# A Nanobody Against a Cupredoxin-Like Target, Residue by Residue

Our target is the EfeO-type cupredoxin-like domain-containing protein from Nitrospirota.

Target sequence: MEAVTVEIRSRMFIPQHIQLHRNRKTVLRFRNYDTELHTVAAKELFLSPDLNVGGNGAPEFGPDGLKRVIIPPDGLIEFQFTPTRTGTFPYLCDMPGHDMKAVMTVE

Starting nanobody: QVQLVESGGGLVRTGGSLRLSCAASGSISRLDTFKWYRQAPGLQREWIATIFSKGLAVYASSVEGRFTGSRENEETVYLYLNNLEPEDTAVYYCEVSRYLSFEKYWGQGTQVTVSS

Computed backbone of the complex, before any changes:
């Protein structure tokens, strides 16, 4: 199992690039140090069949599964999953005007 | 340990309303985030609402506009169910997490049954 934490500060994901490993059980955490709401939207991550989401956020589901997780000020969320595909996969905060983008690579 | 008790479920006709309560007891320090879920027979548990520590609530699209979550204090939240339909029939559960913690505490649930 590997654990990775991304901080959210000043409308930025820190770091903006994380590296994960295929077939390794992963805990990916986001900690929001800003005073405003942020989201994590990660299309490829959310398609993982074993995805489990925890923490202080709001996991917004739609008909096709998880759409995004809303992270309150001072909040912490985690995603537990096992990546099965290699590649570079973007994720973002989709709050209007935040313009926050990042990537995860799976090797 | 945290114990959660949901209450307020019952039998109601289509178009009716109910208020559910979720009250925590035991080691209640730093309780932070309450979530409401429901589970109909034979279906997977469905997230329906999250109530943050300061009382802001967000909702699943299936219930937005009809259900309202509110927070009385650190240990008690409500879910107001309005314009109920037979498809809302389920056991309703609340879940709480502490500040910066991934440990989840669940209640035993309260049954809501909506008749035509």
């Amino acid at each position: 199992m590997e654990a990775v934490t991304v901080e959210i500060r000043s409308r930025m994901f820190i770091p903006q690039h994380i590296q994960l490993h295929r077939n390794r059980k992963t805990v990916l955490r986001f900690r929001n140090y800003d005073t405003e709401l942020h989201t994590v939207a990660a299309k490829e991550l959310f398609l993982s069949p074993d995805l489990n989401v925890g923490g202080n956020g709001a996991p917004e589901f739609g008909p096709d599964g998880l759409k995004r997780v809303i992270i309150p000020p001072d909040g912490l969320i985690e995603f537990q999953f096992t990546p099965t595909r290699t590649g570079t996969f973007p994720y973002l905060c989709d709050m209007p005007g935040h313009d926050m983008k990042a990537v995860m690579t799976v090797e | 340990q945290v114990q959660l008790v949901e209450s307020g479920g019952g039998l109601v006709r289509t178009g009716g309303s109910l208020r559910l309560s979720c009250a925590a007891s035991g080691s209640i320090s730093r309780l932070d985030t309450f979530k409401w879920y429901r589970q109909a027979p034979g279906l997977q548990r469905e997230w329906i609402a999250t109530i943050f520590s300061k009382g802001l609530a967000v909702y699943a699209s299936s219930v937005e506009g009809r259900f309202t979550g509110s927070r009385e204090n650190e240990e008690t939240v409500y879910l107001y169910l309005n314009n109920l339909e037979p498809e809302d029939t389920a056991v309703y559960y609340c879940e709480v997490s502490r500040y910066l913690s991934f440990e989840k505490y669940w209640g035993q649930g309260t049954q809501v049954t909506v008749s035509s």

Every structure and every verdict on binding in this talk is computed; none of it has been measured at the bench.

1. The first variant is p.Tyr99Glu/p.Phe102Leu, with numbering that simply counts along each chain. Both positions sit in the nanobody's third loop, CDR3. In the starting design, Tyr99 hydrogen-bonds to the target's Asp74 and packs against it, while Phe102 lies across target residues Arg29, Gly54, Gly55, Leu76, Ile77 and Glu78. The double replacement is predicted to be a loss for binding, and a large one, so the starting design remains the working design. The model no longer offers a dependable placement for either new side chain. Glu99 would bring a negative charge towards an aspartate, which probably hurts, but the pair can't tell us how much Leu102 contributes.

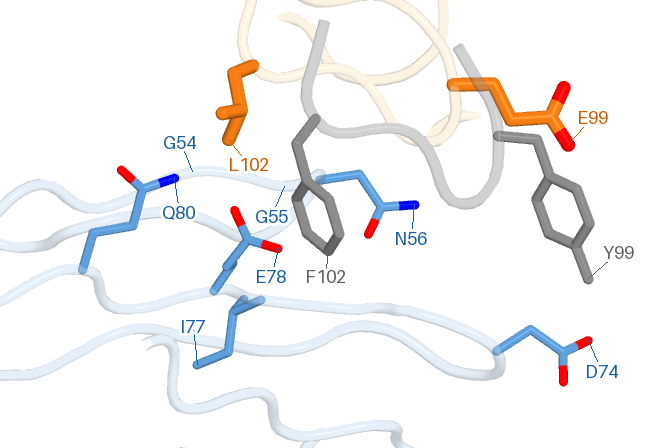
Close-up of p.Tyr99Glu/p.Phe102Leu, old side chains gray and new ones orange, with target residues including Asn56, Asp74, Ile77 and Glu78 in blue. Each close-up shows one of several predicted models, with close polar atoms joined by dashes; the text goes by what most predictions agree on, which may be fewer bonds.

2. Next we move to CDR1, with p.Asp32Asn. Asp32 makes a hydrogen bond to the target's Asn56. This replacement, within the binding region of the nanobody, is predicted to disfavor binding to the target strongly, and Asp32 stays. The bond to Asn56 can no longer be placed with confidence. Asparagine is almost the same size as aspartate but carries no charge, so the likely inference is that the negative charge matters here.

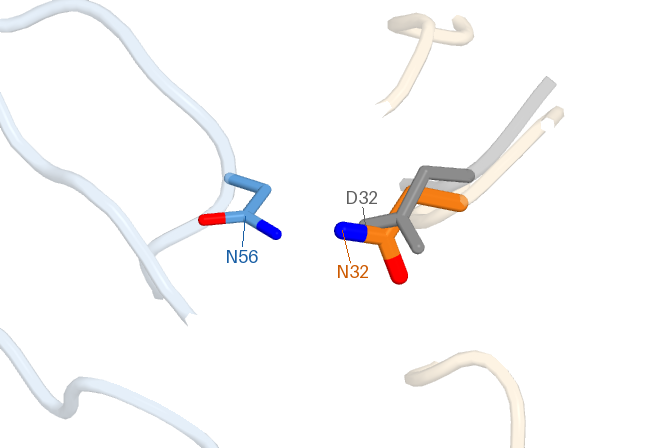
Close-up of p.Asp32Asn with the target's Asn56.

3. The third variant, p.Asp32Glu/p.Phe102Leu, keeps the negative charge at position 32 on a longer side chain, and shortens the CDR3 aromatic to leucine. The old residues are the ones we have met: Asp32 bonded to target Asn56, and Phe102 spread over the target from Arg29 to Glu78. The nanobody with both replacements is predicted to be a much weaker hit than the working design, which carries on unchanged. Neither new residue has a reliable position in the model. Glutamate's extra length may be awkward, or the loss of the ring may be; with two changes at once, we can't say which.

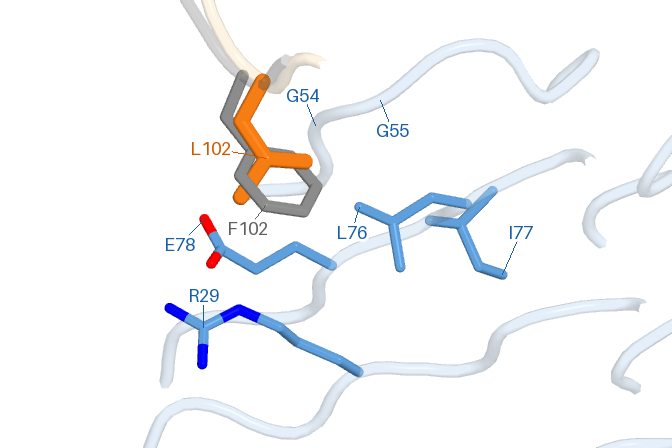
Close-up of p.Phe102Leu, from the variant that also carries p.Asp32Glu, with target residues Arg29, Gly54, Gly55, Leu76, Ile77 and Glu78.

4. Now CDR2, and a single replacement: p.Phe52Gln. Phe52 packs against the target's Gly57, Ala58 and Pro72, a largely nonpolar patch. With glutamine there, the predicted affinity of the nanobody for the target falls sharply, and Phe52 is kept. The model gives no trustworthy set of contacts for Gln52. A reasonable inference is that a polar amide is a poor substitute for an aromatic ring beside alanine and proline.

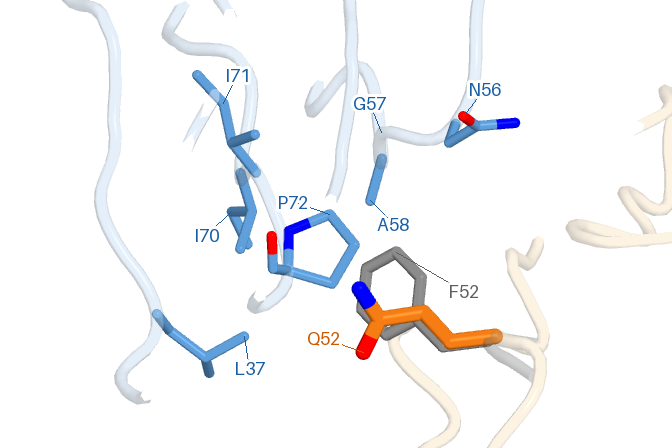
Close-up of p.Phe52Gln, the variant laid onto the earlier design's pose, with target residues including Gly57, Ala58 and Pro72.

5. Back in CDR3, p.Phe102Gln tests position 102 on its own. Phe102 still covers target residues Arg29, Gly54, Gly55, Leu76, Ile77 and Glu78. The replacement is predicted to be a loss for binding, again a large one, and the working design keeps its phenylalanine. Where Gln102 would sit is left uncertain. The polar side chain probably gives up nonpolar contact with the likes of Leu76 and Ile77.

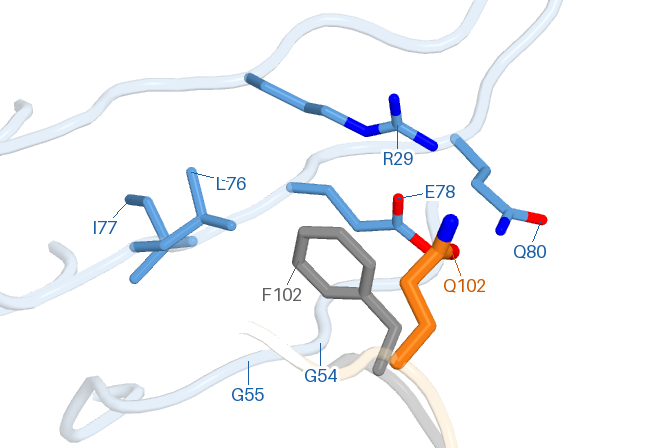
Close-up of p.Phe102Gln, the variant laid onto the earlier design's pose, with target residues including Arg29, Leu76, Ile77 and Glu78.

6. The next variant is p.Leu56Lys, in CDR2. Leu56 has one partner, the target's Leu37, so this is leucine against leucine. The replacement, within the binding region, is predicted to disfavor binding to the target, plainly though not drastically, and we return to Leu56. Lys56 still packs against Leu37, so the contact itself survives. What changes is the character of the side chain: a positive charge is likely less at ease than a nonpolar group next to a leucine.

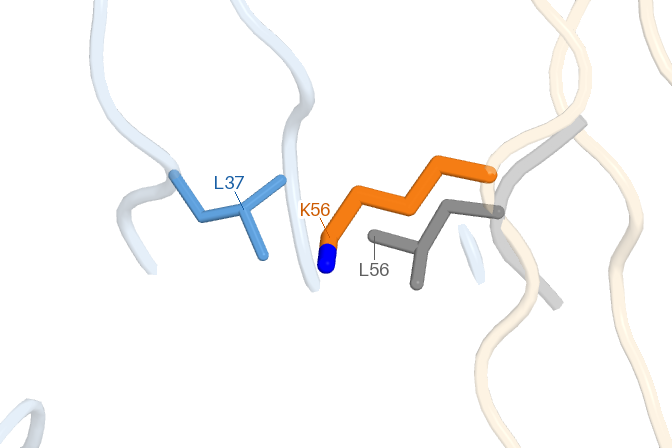
Close-up of p.Leu56Lys with the target's Leu37.

7. Near the end of CDR3 we try p.Lys104Tyr. The lysine side chain hydrogen-bonds to the backbone of the target's Val53. The nanobody with tyrosine here is predicted to be a hit comparable to the working design, and without an advantage it isn't carried forward. The contacts do shift. Tyr104 packs against the target's Gly54 and hydrogen-bonds to the backbone of Gly55, while elsewhere the nanobody's Lys35 stops packing on target Pro59, and Arg98 loses its backbone hydrogen bond to Asn56. Perhaps these gains and losses cancel.

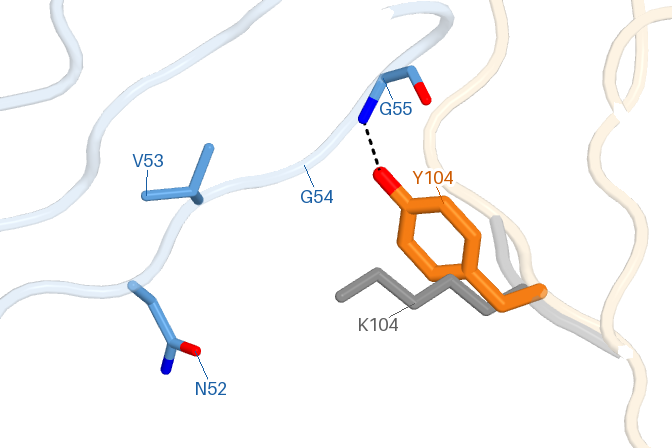
Close-up of p.Lys104Tyr with target residues Asn52, Val53, Gly54 and Gly55.

8. Position 102 comes round again with p.Phe102Asn, a shorter amide than the glutamine we saw earlier. The residue being replaced is the same phenylalanine, with its broad contact from target Arg29 to Glu78. With asparagine, the predicted affinity for the target falls by a large margin, and Phe102 stays in place. Asn102 gets no reliable placement. Like glutamine it is polar, and that is probably the common difficulty.

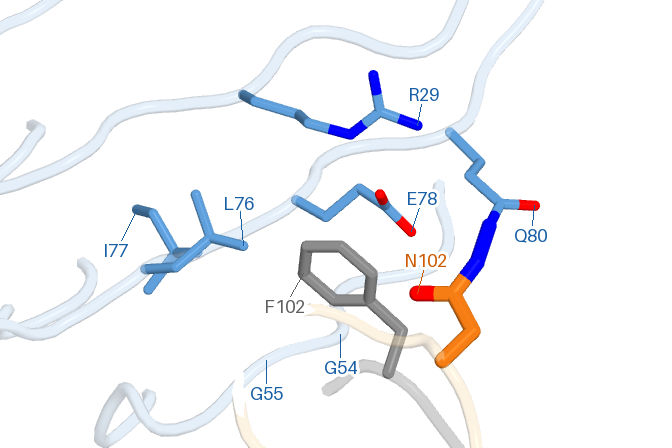
Close-up of p.Phe102Asn with target residues including Arg29, Gly54, Leu76, Ile77 and Glu78.

9. Here are two CDR3 replacements together, p.Tyr99Ile/p.Ser101Ala. Tyr99 holds its hydrogen bond and its packing on the target's Asp74; Ser101 makes only light contact with target Gly55 and Asn56. The combination is predicted to be a loss for binding, and a severe one, so both original residues return. The model can't settle either replacement. Isoleucine's side chain is unable to hydrogen-bond to Asp74, which may be much of the trouble, though the serine change was never separated from it.

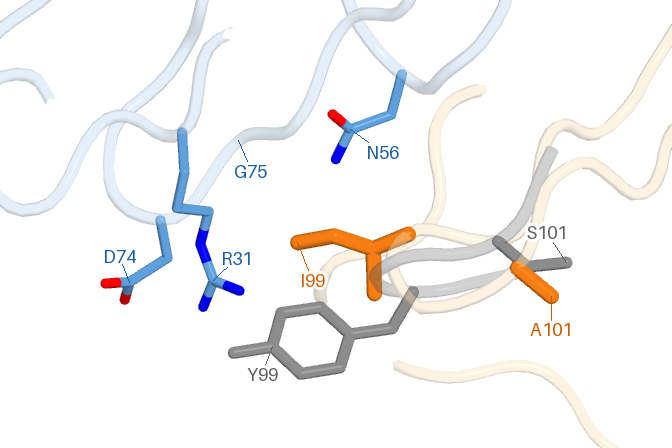
Close-up of p.Tyr99Ile/p.Ser101Ala with target residues Arg31, Asn56, Asp74 and Gly75.

10. At the start of CDR3 we take p.Ser97Thr. Ser97 grazes the target's Gly55 and Asn56 without real packing. This small replacement, within the binding region, is predicted to favor binding to the target, a plain improvement, and Thr97 becomes part of the working design. Thr97 has the same light touch on the same two residues. The contacts therefore don't explain the gain; threonine's one extra methyl group might help, but that is only a guess.

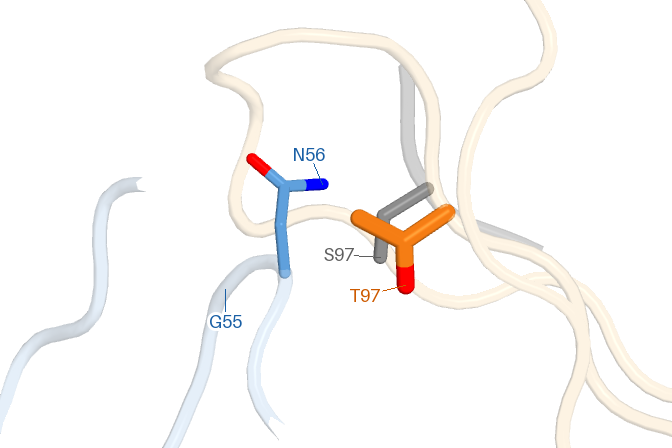
Close-up of p.Ser97Thr with target residues Gly55 and Asn56.

11. From that design comes p.Phe52Met/p.Thr97Leu. Phe52 packs on the target's Gly57, Ala58 and Pro72, and Thr97 lightly meets Gly55 and Asn56. The nanobody with both replacements is predicted to be a far weaker hit than the working design, which keeps Phe52 and Thr97. Neither new side chain is modelled with confidence. Methionine is nonpolar but has no ring, and leucine drops threonine's hydroxyl; either could be at fault.

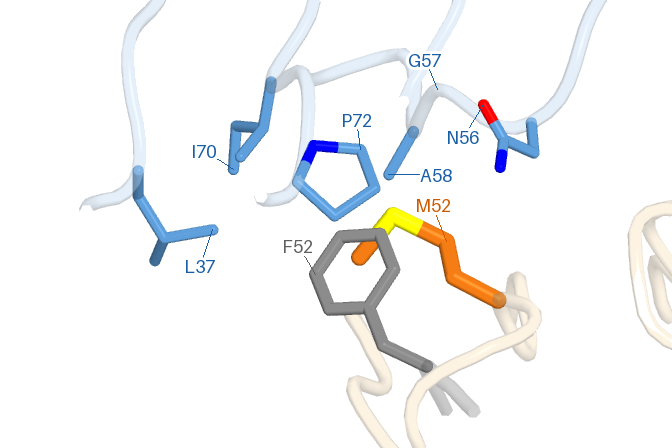
Close-up of p.Phe52Met, from the variant that also carries p.Thr97Leu, with target residues including Gly57, Ala58 and Pro72.

12. The next pair is p.Phe102Val/p.Lys104Asn. Phe102 has its wide footprint from target Arg29 to Glu78, and Lys104 its hydrogen bond to the backbone of target Val53. With both replaced, the predicted affinity for the target rises, plainly, and the pair enters the working design. Yet Val102 now packs only on the target's Glu78, and Asn104 has no steady partner, while Thr97 gains packing on Gly55. That one gain hardly accounts for the result, and we can't divide the credit. Valine does at least keep position 102 nonpolar, unlike the two amides.

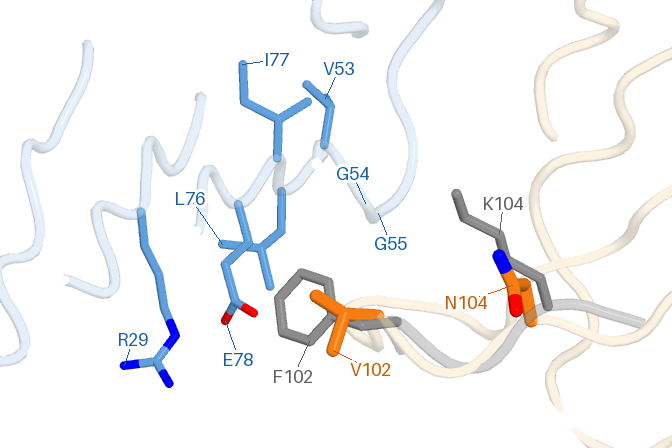
Close-up of p.Phe102Val/p.Lys104Asn with target residues including Val53, Gly54, Ile77 and Glu78.

13. We stay in CDR3 for p.Arg98Leu. Arg98 touches the target through its backbone, which hydrogen-bonds to Asn56; its side chain has no listed contact. The replacement is predicted to be a gain for binding, again a plain one, and Leu98 is carried forward. The backbone bond to Asn56 is still there. The contacts leave the improvement unexplained, although the swap does remove a positive charge that had no partner on the target.

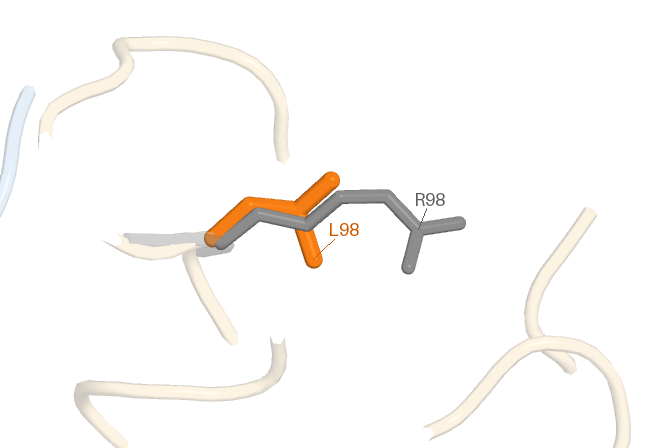
Close-up of p.Arg98Leu, with no target residue close enough to be drawn.

14. Position 52 returns, alone this time, as p.Phe52Leu. Phe52 packs on the target's Gly57, Ala58 and Pro72. This replacement, within the binding region, is predicted to disfavor binding to the target strongly, and Phe52 stays. Leu52 keeps all three of those partners, and the nanobody's Val58 even picks up target Ala58 and Glu60. Against that, Leu56 loses target Leu37, and Val102 loses Gly54. Leucine is smaller and not aromatic, so it probably fills this spot less well.

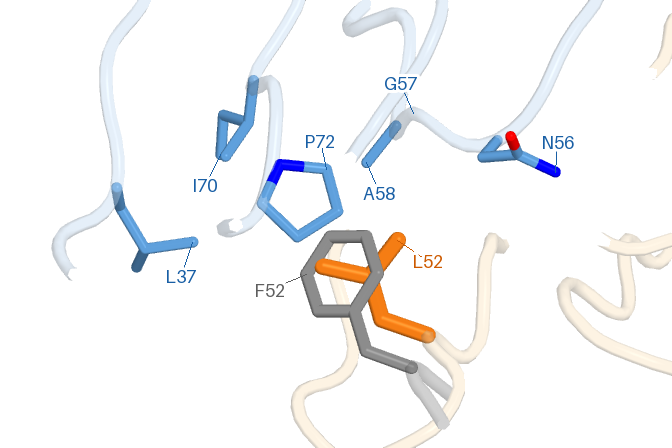
Close-up of p.Phe52Leu with target residues including Leu37, Gly57, Ala58 and Pro72.

15. Then p.Phe52Ser/p.Ser101Asp. Phe52 has its usual three partners on the target, and Ser101 brushes Gly55, Asn56 and Leu76. The nanobody with this pair is predicted to be a much weaker hit than the working design, and neither change is kept. Both new residues are left without a dependable position. Serine is small and polar where phenylalanine is large and nonpolar, a likely handicap, but the new charge at 101 could share the blame.

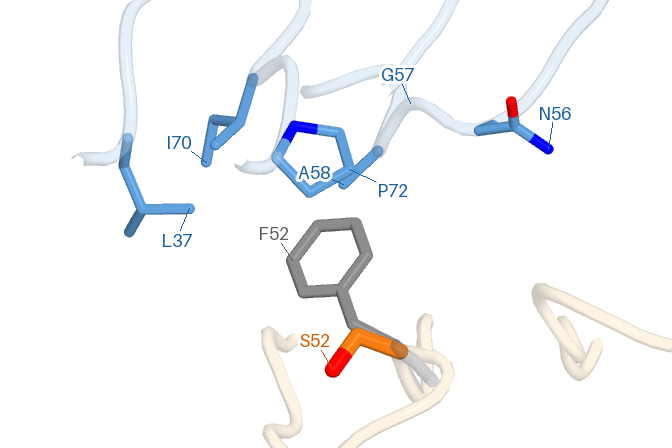
Close-up of p.Phe52Ser, from the variant that also carries p.Ser101Asp, laid onto the earlier design's pose, with target residues including Gly57, Ala58 and Pro72.

16. In the middle of CDR3 comes p.Leu100Phe. Leu100 packs on the target's Arg31 and Gly75, and its backbone hydrogen-bonds to Asn56. With phenylalanine, the predicted affinity for the target falls, plainly but not hugely, and Leu100 is retained. Phe100 actually touches more of the target, adding Tyr33 and Asp74 and keeping the backbone bond, and the nanobody's Val58 gains Ala58. So the contacts don't explain the drop; the bulkier ring may simply fit less comfortably.

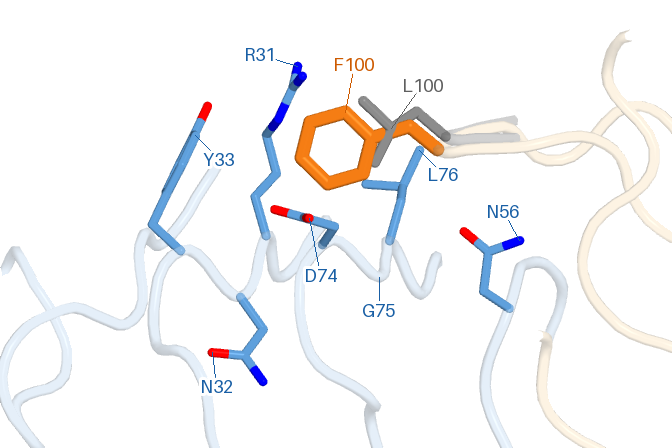
Close-up of p.Leu100Phe with target residues including Arg31, Tyr33, Asp74 and Gly75.

17. Finally, CDR2 again, with p.Thr50Val/p.Phe52Asn. Thr50 packs on the target's Ala58, next to the Phe52 contacts with Gly57, Ala58 and Pro72. The double replacement is predicted to be a loss for binding, a large one, and the working design stands. The model places neither residue reliably. Swapping an aromatic ring for a polar amide is the likelier problem, but Val50 was not tried alone.

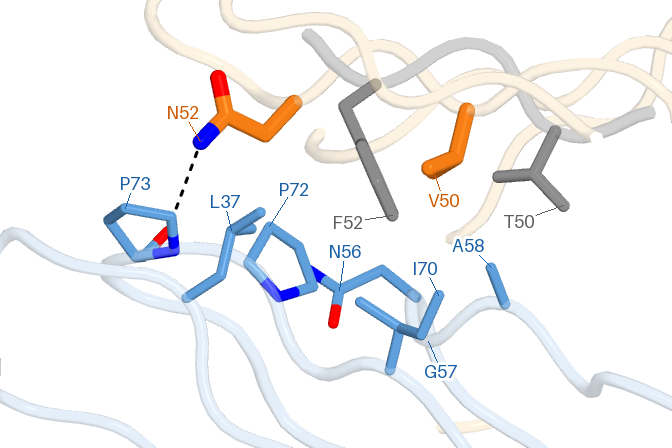
Close-up of p.Thr50Val/p.Phe52Asn with target residues including Gly57, Ala58 and Pro72.

The best design overall is therefore the one reached with p.Arg98Leu. It carries Thr97, Leu98, Val102 and Asn104, and is predicted to bind far better than the starting nanobody.

Final nanobody: QVQLVESGGGLVRTGGSLRLSCAASGSISRLDTFKWYRQAPGLQREWIATIFSKGLAVYASSVEGRFTGSRENEETVYLYLNNLEPEDTAVYYCEVTLYLSVENYWGQGTQVTVSS

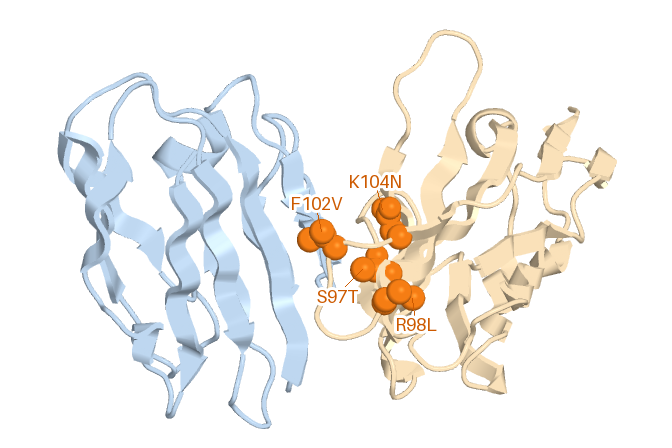
The whole final complex, target pale blue and nanobody pale orange, with the side chains that differ from the start as orange spheres.

So what does this target want from a binder? The predictions favor a large aromatic at position 52, against the target's Gly57, Ala58 and Pro72. Glutamine and leucine each fail there alone, and methionine, serine and asparagine fail in company. They favor aspartate at 32, facing Asn56: losing the charge is costly, while the longer glutamate was only seen alongside another change. Tyrosine at 99 looks valuable for Asp74, though both of its replacements came in pairs.

Position 102 wants a nonpolar side chain, not necessarily an aromatic one. Glutamine and asparagine fail, valine is accepted together with Asn104, and leucine remains unresolved because it only appeared in losing pairs. Leucine is preferred to lysine at 56, beside target Leu37, and to phenylalanine at 100, beside Arg31 and Gly75. Threonine at 97 and leucine at 98 are both favored for reasons the contacts don't show. Position 104 seems tolerant, since tyrosine there changes little and asparagine belongs to a winning pair.

What to avoid, then, is polar side chains at 52 and 102, a charge beside Leu37, and the assumption that more contacts mean tighter binding: Phe100 gains contacts and is still predicted to be weaker.